User: Here are an NlpE-like protein and a nanobody designed against it.

Target: MSKLKIGSLLLFLFLGLNHGFSQTYKFKTTGLSVSVKEGKGKFGDWSELKPVSILVNLDTNKNRIVIYSEVIQLFEIIESLPVEESTTDLVYPFVCKDNNGEDCTLSFITRKKQDNRKQLYVKYEDRVFAYNIVNFE

Starting nanobody: QVQLVEYGGGSVQAGGYLRLSCVASGSTISSDLVGWYRQAPGKERELVASIFPEGTTFYADSVKGRFTISRDNAKNTVYLQMNSLKPEDTAVYYCAAVSLDTDFYSYWGQGTQVTVSS

Co-folded model of the target and the binder:
């Protein structure tokens, strides 16, 4: 169990956010492509983009992400990494453990030069699932 | 092992209502994420609503405001109240549960048919 440090609490107050306020974000997938690591080297070509319509819920106060596929994918957020922003991308990376105990990184991405389209990358040591997503509400 | 059985399906006219029950046996589901899914003929199974042990809920946009998911842990049961039913709600409805503990597999019921006539 982690506790907020004094500096972190002041940051929340500075941004005008209430401590303990639930932050829930909803998305829907529109497509899925997969890349797998070839041997011990680099990731291979992306698979053909498959249309998929799956609900996704990000809850930053409860430190969890759920992908409501037929086999439910539940992720515990271990650490929210610093937001990465460039001229092309805005990235929210989360270090996670899935419900089988495997380590992964989930990244919510806005492609700023592609009409702000959004993606969710689920990256394991040996495979990456790339979802195209839209806001759901 | 946990066994899930859905009750409450049937036929109803558009604008009507039904209440589905997902009754668990073999073990408690009080600590599980429980969801209702549906599958219409020729379509993929889709989430309708889910509920966490602490009461946090999540709804598909197509049912928000019309359907309400709830749980009664004393009866080891999760409900789906379906109001203002539409023909496009016609499907087999399944409940599913997954433990919030690691290494746990999703458990599914056998489903219950809901038919909404215009």
């Amino acid at each position: 169990m982690s506790k907020l440090k004094i500096g972190s609490l002041l940051l929340f107050l500075f941004l005008g956010l209430n401590h303990g306020f639930s932050q829930t974000y909803k998305f829907k997938t529109t497509g899925l492509s997969v890349s797998v690591k070839e041997g011990k080297g680099k990731f291979g070509d992306w698979s053909e983009l498959k249309p998929v319509s799956i609900l996704v819920n990000l809850d930053t106060n409860k430190n969890r992400i759920v992908i409501y596929s037929e086999v439910i994918q539940l992720f515990e957020i271990i650490e929210s990494l610093p937001v990465e922003e460039s001229t092309t991308d805005l990235v929210y990376p989360f270090v996670c453990k899935d419900n089988n105990g495997e380590d992964c990184t989930l990244s919510f991405i806005t492609r700023k030069k592609q009409d702000n389209r959004k993606q969710l990358y689920v990256k394991y040591e040996d495979r990456v699932f790339a979802y195209n997503i839209v806001n759901f509400e | 092992q946990v066994q899930l059985v859905e009750y409450g399906g049937g036929s109803v006219q558009a604008g009507g209502y039904l209440r589905l029950s997902c009754v668990a046996s073999g073990s408690t589901i009080s600590s599980d994420l429980v969801g209702w899914y549906r599958q219409a003929p020729g379509k993929e199974r889709e989430l309708v609503a889910s509920i966490f042990p602490e009461g946090t809920t999540f709804y598909a946009d197509s049912v928000k405001g019309r359907f309400t998911i709830s749980r009664d842990n004393a009866k080891n049961t999760v409900y789906l109240q379906m109001n203002s039913l539409k023909p496009e709600d016609t499907a087999v409805y399944y409940c599913a549960a997954v433990s919030l503990d690691t290494d746990f597999y999703s458990y599914w019921g056998q489903g219950t048919q809901v038919t909404v006539s215009s």

How does the design sit?

Advisor: It lies across the target's strands and loops, using its framework as well as its CDRs. In CDR2, Ser50 hydrogen-bonds to target Tyr68, Phe52 rests on Arg64, Glu54 pairs with Lys62 and Arg64, and Phe58 covers Lys26, Leu55, Asn57 and Tyr68. In CDR3, Val98 and Leu100 meet target Ile72 and Leu74. Framework Tyr37, Arg45 and Trp108 hold the target's Ser69 to Ile72 stretch.

Numbering is sequential along each chain, not an antibody scheme. All structures and binding changes here are computed, and none is confirmed by measurement. Each variant is compared with the template, the best design so far.

User: What do T102S and F104R do to binding?

Advisor: They are predicted to strengthen it, and this becomes the template. Both CDR3 positions only graze target Asn99, before and after, while binder Ser99 gains a backbone hydrogen bond to it. The loop may settle better, but neither mutation can be credited alone.

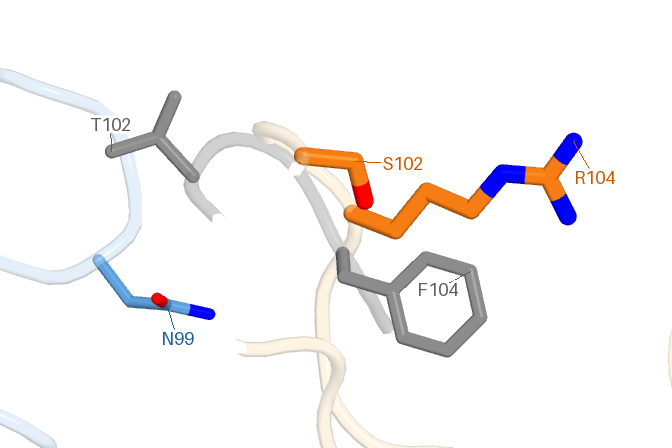
F104R and T102S near target Asn99, with old side chains gray, new ones orange and target residues blue. The close-ups each come from a single predicted structure, whose polar contacts are dashed; the text counts only contacts that most of the models share.

User: Do F58Y and S99R make it bind better?

Advisor: No, predicted binding is far worse, with no reliable pose. Phe58 covered target Lys26, Leu55, Asn57 and Tyr68, and Ser99 made the new backbone bond. An added hydroxyl or a long arginine may not fit, though the cause is unresolved.

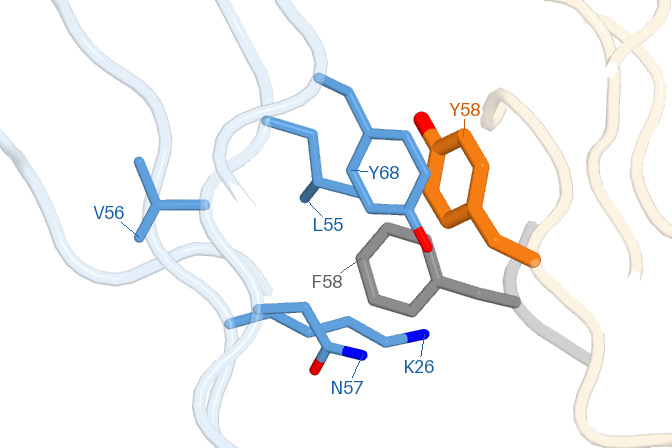
F58Y beside target Lys26, Leu55, Asn57 and Tyr68.

User: L33W, S50M, F52V and S106L: good idea or bad?

Advisor: Bad, by prediction: binding drops sharply and the model cannot place the nanobody. Methionine lacks the hydroxyl Ser50 offered target Tyr68, and valine is shorter than the ring that touched Arg64 and Leu74. Ser106's bond to the target's Ile72 backbone goes too, while tryptophan adds bulk at a lightly engaged CDR1 position.

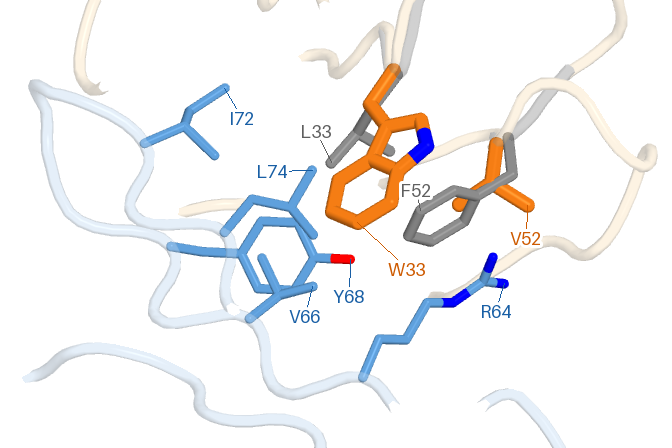
L33W and F52V laid onto the template's pose, near target Arg64, Val66, Tyr68, Ile72 and Leu74.

User: Are F52M, E54N, V98Y and L100F likely to strengthen binding?

Advisor: No, they are expected to weaken it greatly, and no convincing complex forms. Target Arg64 loses both Phe52's ring and Glu54's negative charge. Larger aromatics may also crowd target Ile72 and Leu74, where Val98 and Leu100 sat.

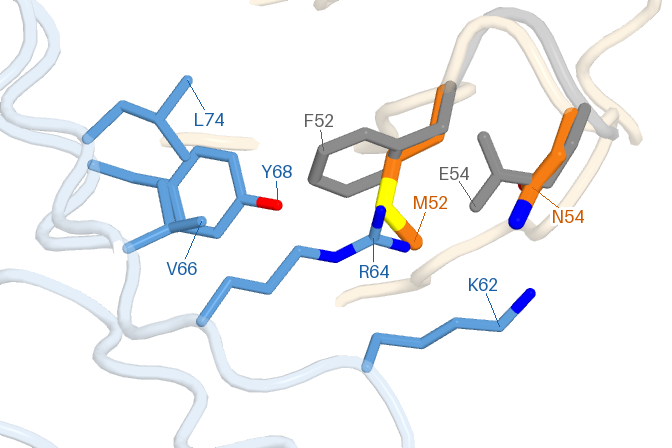
F52M and E54N laid onto the template's pose, near target Lys62, Arg64 and Leu74.

User: Does a variant with Y59F and L100D gain or lose affinity?

Advisor: It loses much of its predicted affinity and has no dependable pose. Tyr59 bonded to target Lys26 through backbone, which phenylalanine retains. That makes aspartate the likelier suspect, since it puts a charge where Leu100 met the target's nonpolar Leu74.

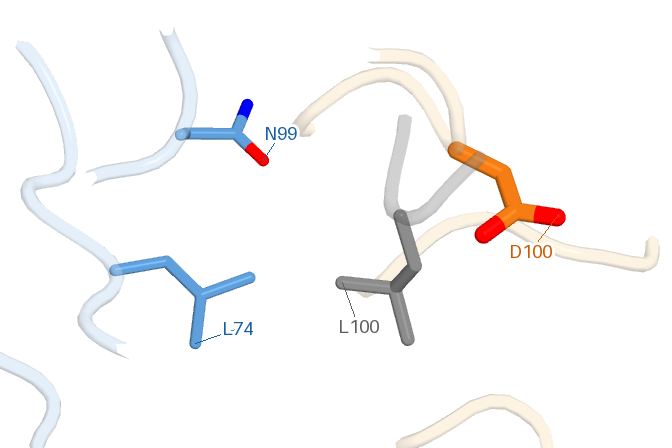
L100D laid onto the template's pose, near target Leu74 and Asn99.

User: What happens to binding with S50T and F52G?

Advisor: It weakens severely in the model, leaving the pose uncertain. Glycine removes the whole side chain that lay against target Arg64 and Leu74. Threonine keeps a hydroxyl for target Tyr68, but its extra methyl could disturb the fit.

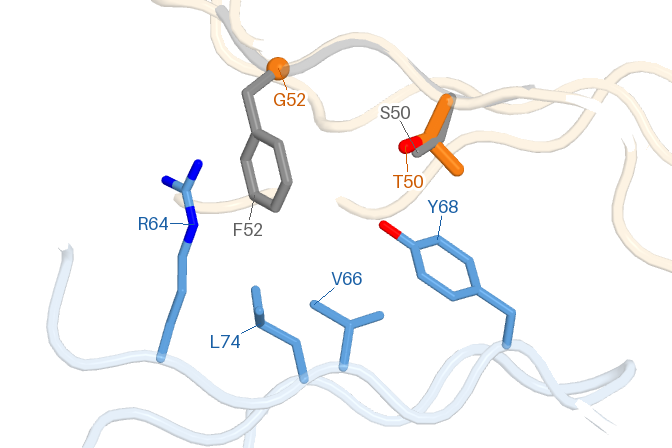
F52G and S50T laid onto the template's pose, near target Arg64, Val66, Tyr68 and Leu74.

User: Do L33V, E54D, T56E and R104I improve binding?

Advisor: No, it is predicted to be much worse, without a trustworthy pose. Aspartate may be too short for Glu54's salt bridge to target Arg64. The other three positions made only faint contact, so their part is unclear.

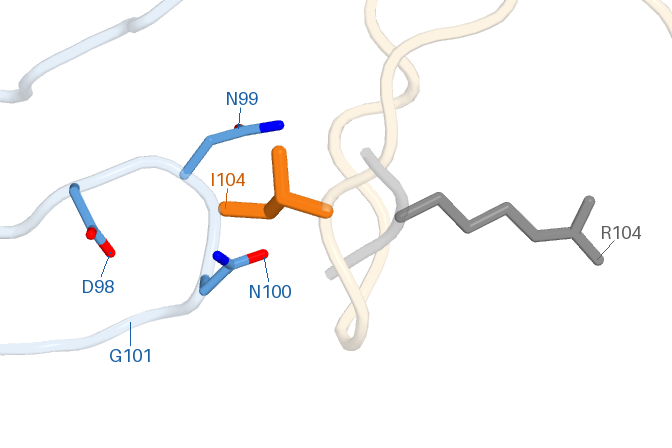
R104I laid onto the template's pose, near target Asp98, Asn99 and Asn100.

User: Are A96I and L100T a good idea?

Advisor: Yes, predicted affinity rises, making this the template. In CDR3, Ile96 presses on target Ile72, which alanine hardly reached, and Thr100 keeps the contact with Leu74, plausibly through its methyl group. Binder Leu33 also reaches Ile72, and Tyr37 bonds to the target's Val71 backbone, although Tyr59 and Asp61 let go of target Lys26.

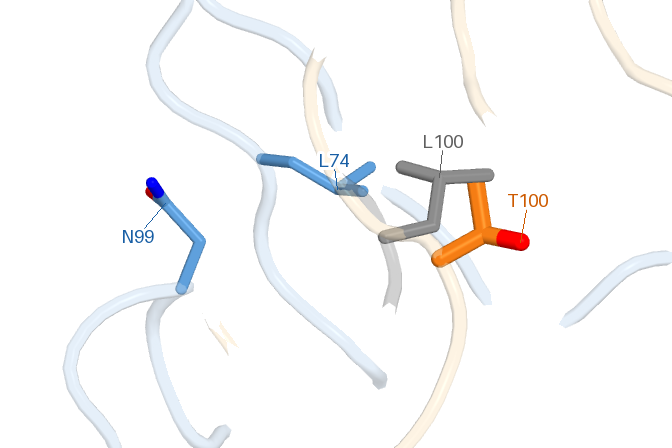
L100T beside target Leu74 and Asn99.

User: Are F58N and S99D likely to help?

Advisor: No, they probably weaken binding, according to the model. Asn58 hydrogen-bonds to target Lys26 and Asn57 and still touches Leu55, but gives up the ring's contact with Tyr68. Asp99, like serine, only brushes target Leu74, and binder Phe52 loses that residue. New hydrogen bonds do not guarantee a gain.

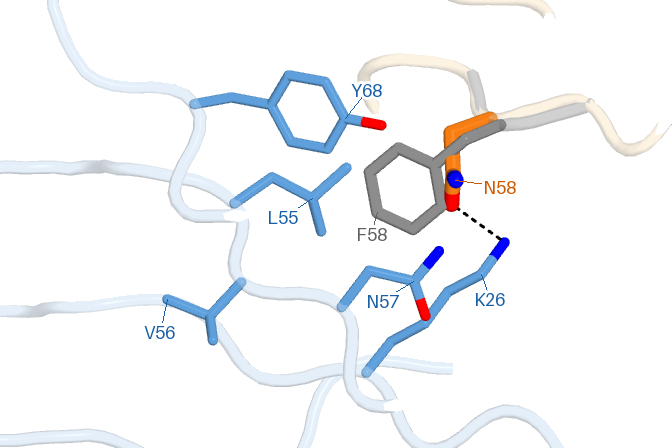
F58N beside target Lys26, Leu55, Asn57 and Tyr68.

User: Explain whether F58D with Y105R gains or loses affinity.

Advisor: It gains predicted affinity and becomes the template. Asp58 forms a salt bridge with target Lys26, hydrogen-bonds to Asn57 and Tyr68, and stays against Leu55. A carboxylate seems to suit this lysine and its neighboring hydrogen-bond donors. Binder Lys64's unfavorable closeness to Lys26 also disappears, and Glu44 pairs with target Lys50. Position 105 has no stable contact either way, so Asp58 is the likelier contributor.

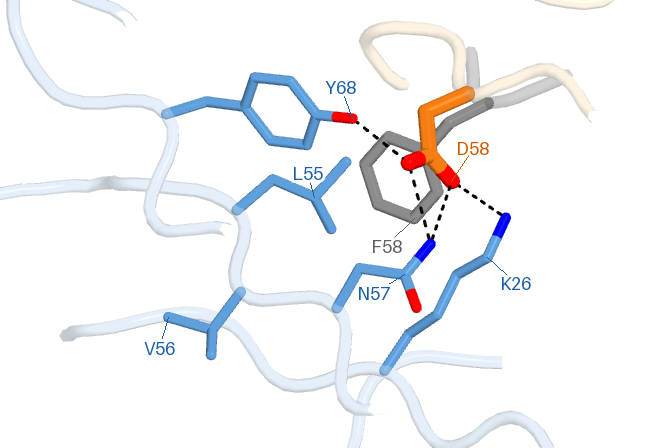
F58D beside target Lys26, Leu55, Asn57 and Tyr68.

User: What do D32F, T56S, I96A and S106Q do to binding?

Advisor: They strengthen it in the prediction, and all four enter the template. Ser106 had no lasting contact by this stage, whereas the longer Gln106 lies against target Ile72 and hydrogen-bonds to its backbone. That may offset the packing lost as position 96 returns to alanine. Position 32 stays clear of the target, position 56 still skims Arg64, and binder Thr57 gains a backbone bond to target Lys26.

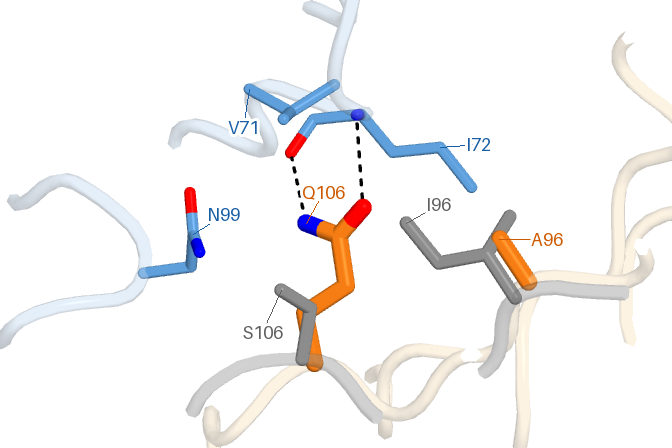
S106Q and I96A near target Val71, Ile72 and Asn99.

User: Does it bind better with D58F and R105Y?

Advisor: No, the model has it binding worse. Phenylalanine covers the same patch but cannot make aspartate's salt bridge or hydrogen bonds, and binder Lys64 again sits near the like charge of target Lys26. Tyr105 makes no stable contact. This reversal supports the earlier pair of mutations without separating them.

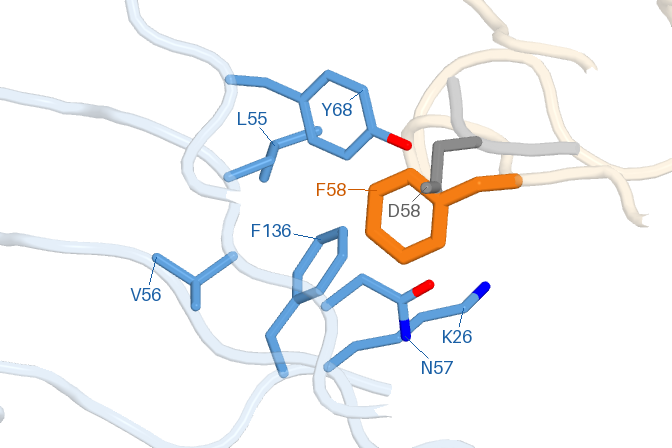
D58F beside target Lys26, Leu55, Asn57 and Tyr68.

User: L33I and R105Q: good idea or bad?

Advisor: Neither; predicted binding holds about steady, so the template stays. Ile33 trades leucine's contact with target Val66 for Ile72 and Leu74, one nonpolar surface for another. Gln105 loses only a faint touch on target Asn99, suggesting that arginine is dispensable there.

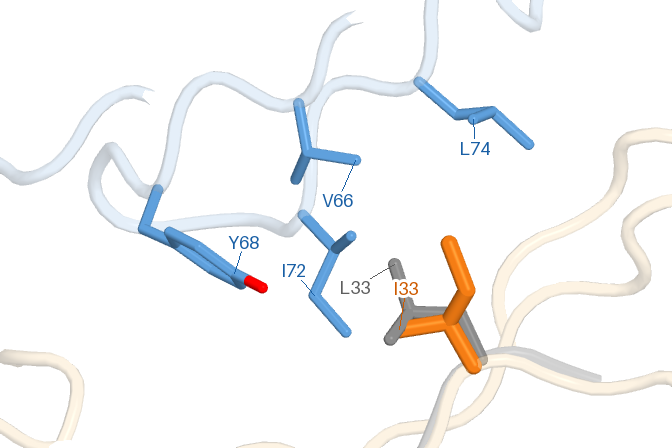
L33I among target Val66, Tyr68, Ile72 and Leu74.

User: Are S50W, V98A, S99I and Q106F likely to strengthen binding?

Advisor: No, a large loss is predicted, with no credible pose. Tryptophan probably crowds target Tyr68, where Ser50 fitted. Alanine cuts back Val98's cover of target Ile72 and Leu74, and phenylalanine cannot supply Gln106's hydrogen bond. Ser99 had little contact to lose.

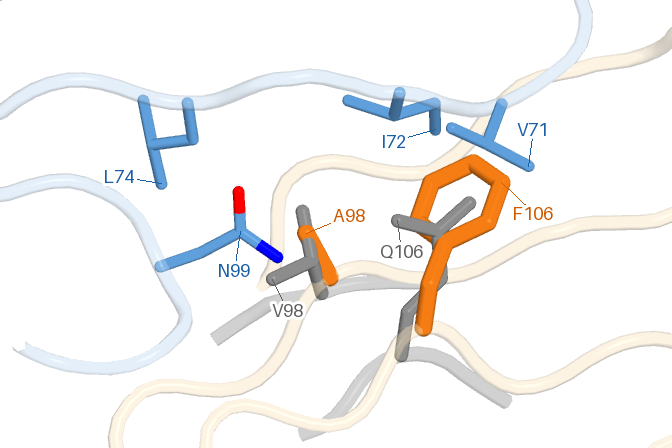
Q106F and V98A laid onto the template's pose, near target Val71, Ile72, Leu74 and Asn99.

User: Does affinity rise or fall with F52W and A96Y?

Advisor: It falls in the model. Trp52 keeps target Arg64 and Val66 and adds Leu74, while Tyr96 reaches Ile72. However, binder Leu33 loses target Val66, and Tyr37 loses Val71. The larger rings may shift the nanobody at the expense of existing contacts.

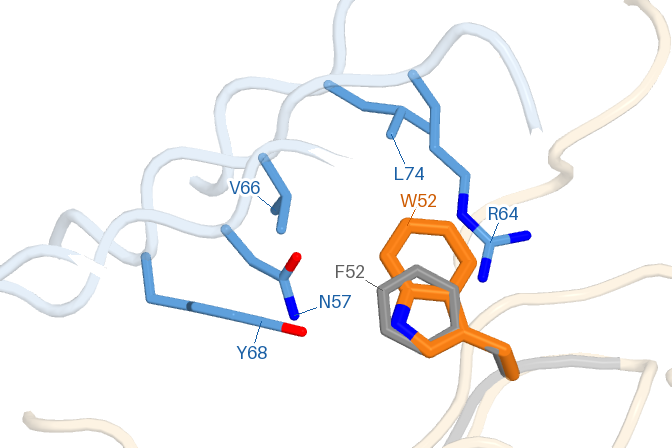
F52W beside target Arg64, Val66, Tyr68 and Leu74.

User: How do D58F, T100L, R104F and Q106S affect binding?

Advisor: They are predicted to weaken it drastically, and no clear pose emerges. Restoring these starting residues removes Asp58's polar contacts, Gln106's hold on target Ile72, and the salt bridge that Arg104 makes with target Glu76 in this template. Thr100 was only grazing target Leu74.

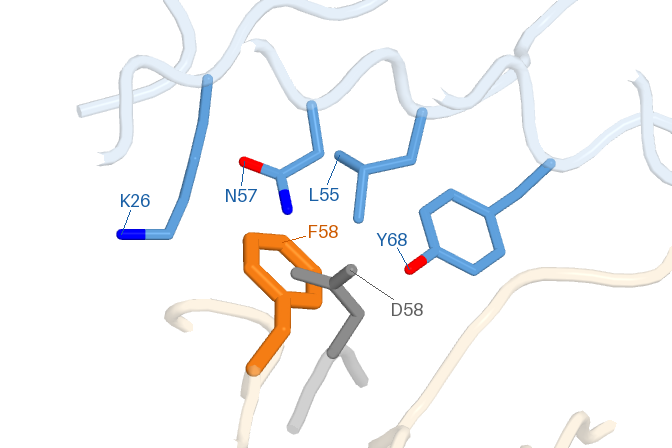
D58F beside target Lys26, Leu55, Asn57 and Tyr68.

User: Do F52V, D58F, R104V and Q106S give tighter binding?

Advisor: No, computed binding is far weaker. Val52 scarcely reaches target Arg64 and leaves Val66, and Phe58 offers packing without polar bonds. Val104 cannot pair with target Glu76, and Ser106 loses Ile72. Binder Leu33 picks up target Tyr68 and Ile72, apparently too little to compensate.

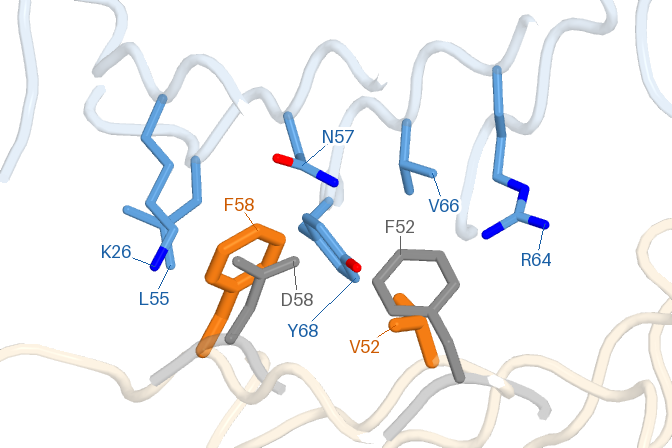
D58F and F52V near target Lys26, Asn57, Arg64, Val66 and Tyr68.

User: Are F52K and R104Y a good idea?

Advisor: No, predicted binding drops steeply and the pose is unresolved. Lysine puts a positive charge where Phe52 lay against target Arg64 and Val66, which probably repels the arginine. Tyrosine cannot replace Arg104's salt bridge to target Glu76.

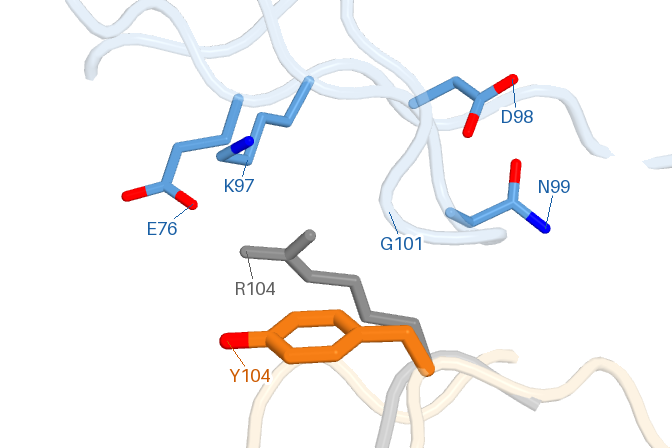
R104Y laid onto the template's pose, near target Glu76, Asp98 and Asn99.

User: Which design is best overall?

Advisor: It is the template made by D32F, T56S, I96A and S106Q, which also carries T102S, F104R, L100T, F58D and Y105R. It is predicted to bind far better than the start, with a confidently modelled interface.

Final nanobody: QVQLVEYGGGSVQAGGYLRLSCVASGSTISSFLVGWYRQAPGKERELVASIFPEGSTDYADSVKGRFTISRDNAKNTVYLQMNSLKPEDTAVYYCAAVSTDSDRRQYWGQGTQVTVSS

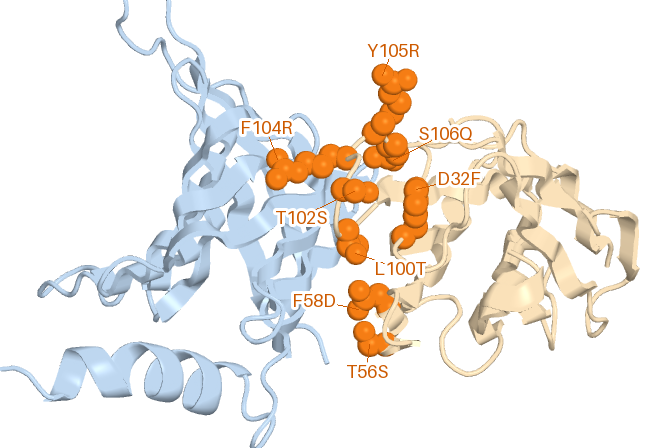
The final complex, with the target pale blue, the nanobody pale orange and side chains that differ from the start as orange spheres.

User: What does this target want from a binder?

Advisor: The predictions favor matched charges around a compact nonpolar patch, though mutations always came in groups, so individual roles are inferred.

In CDR2, they favor aspartate at 58 for target Lys26, Asn57 and Tyr68, and a small serine at 50 for Tyr68. Phe52 and Glu54 share target Arg64, and every variant replacing either fares worse.

In CDR3, they favor arginine at 104 for target Glu76 and glutamine at 106 for Ile72 and its backbone. Modest nonpolar side chains, Val98 and CDR1's Leu33 or Ile33, suit target Val66, Ile72 and Leu74. In the framework, Tyr37, Arg45 and Trp108 hold the target's Ser69 to Ile72 stretch, while Glu44, Asp61 and Lys64 pair with target Lys50, Lys28 and Glu137, respectively.

The predictions argue against extra bulk at 50, large aromatics at 33, 96, 98 or 100, a negative charge at 100, and giving up the charges at 54, 58 or 104.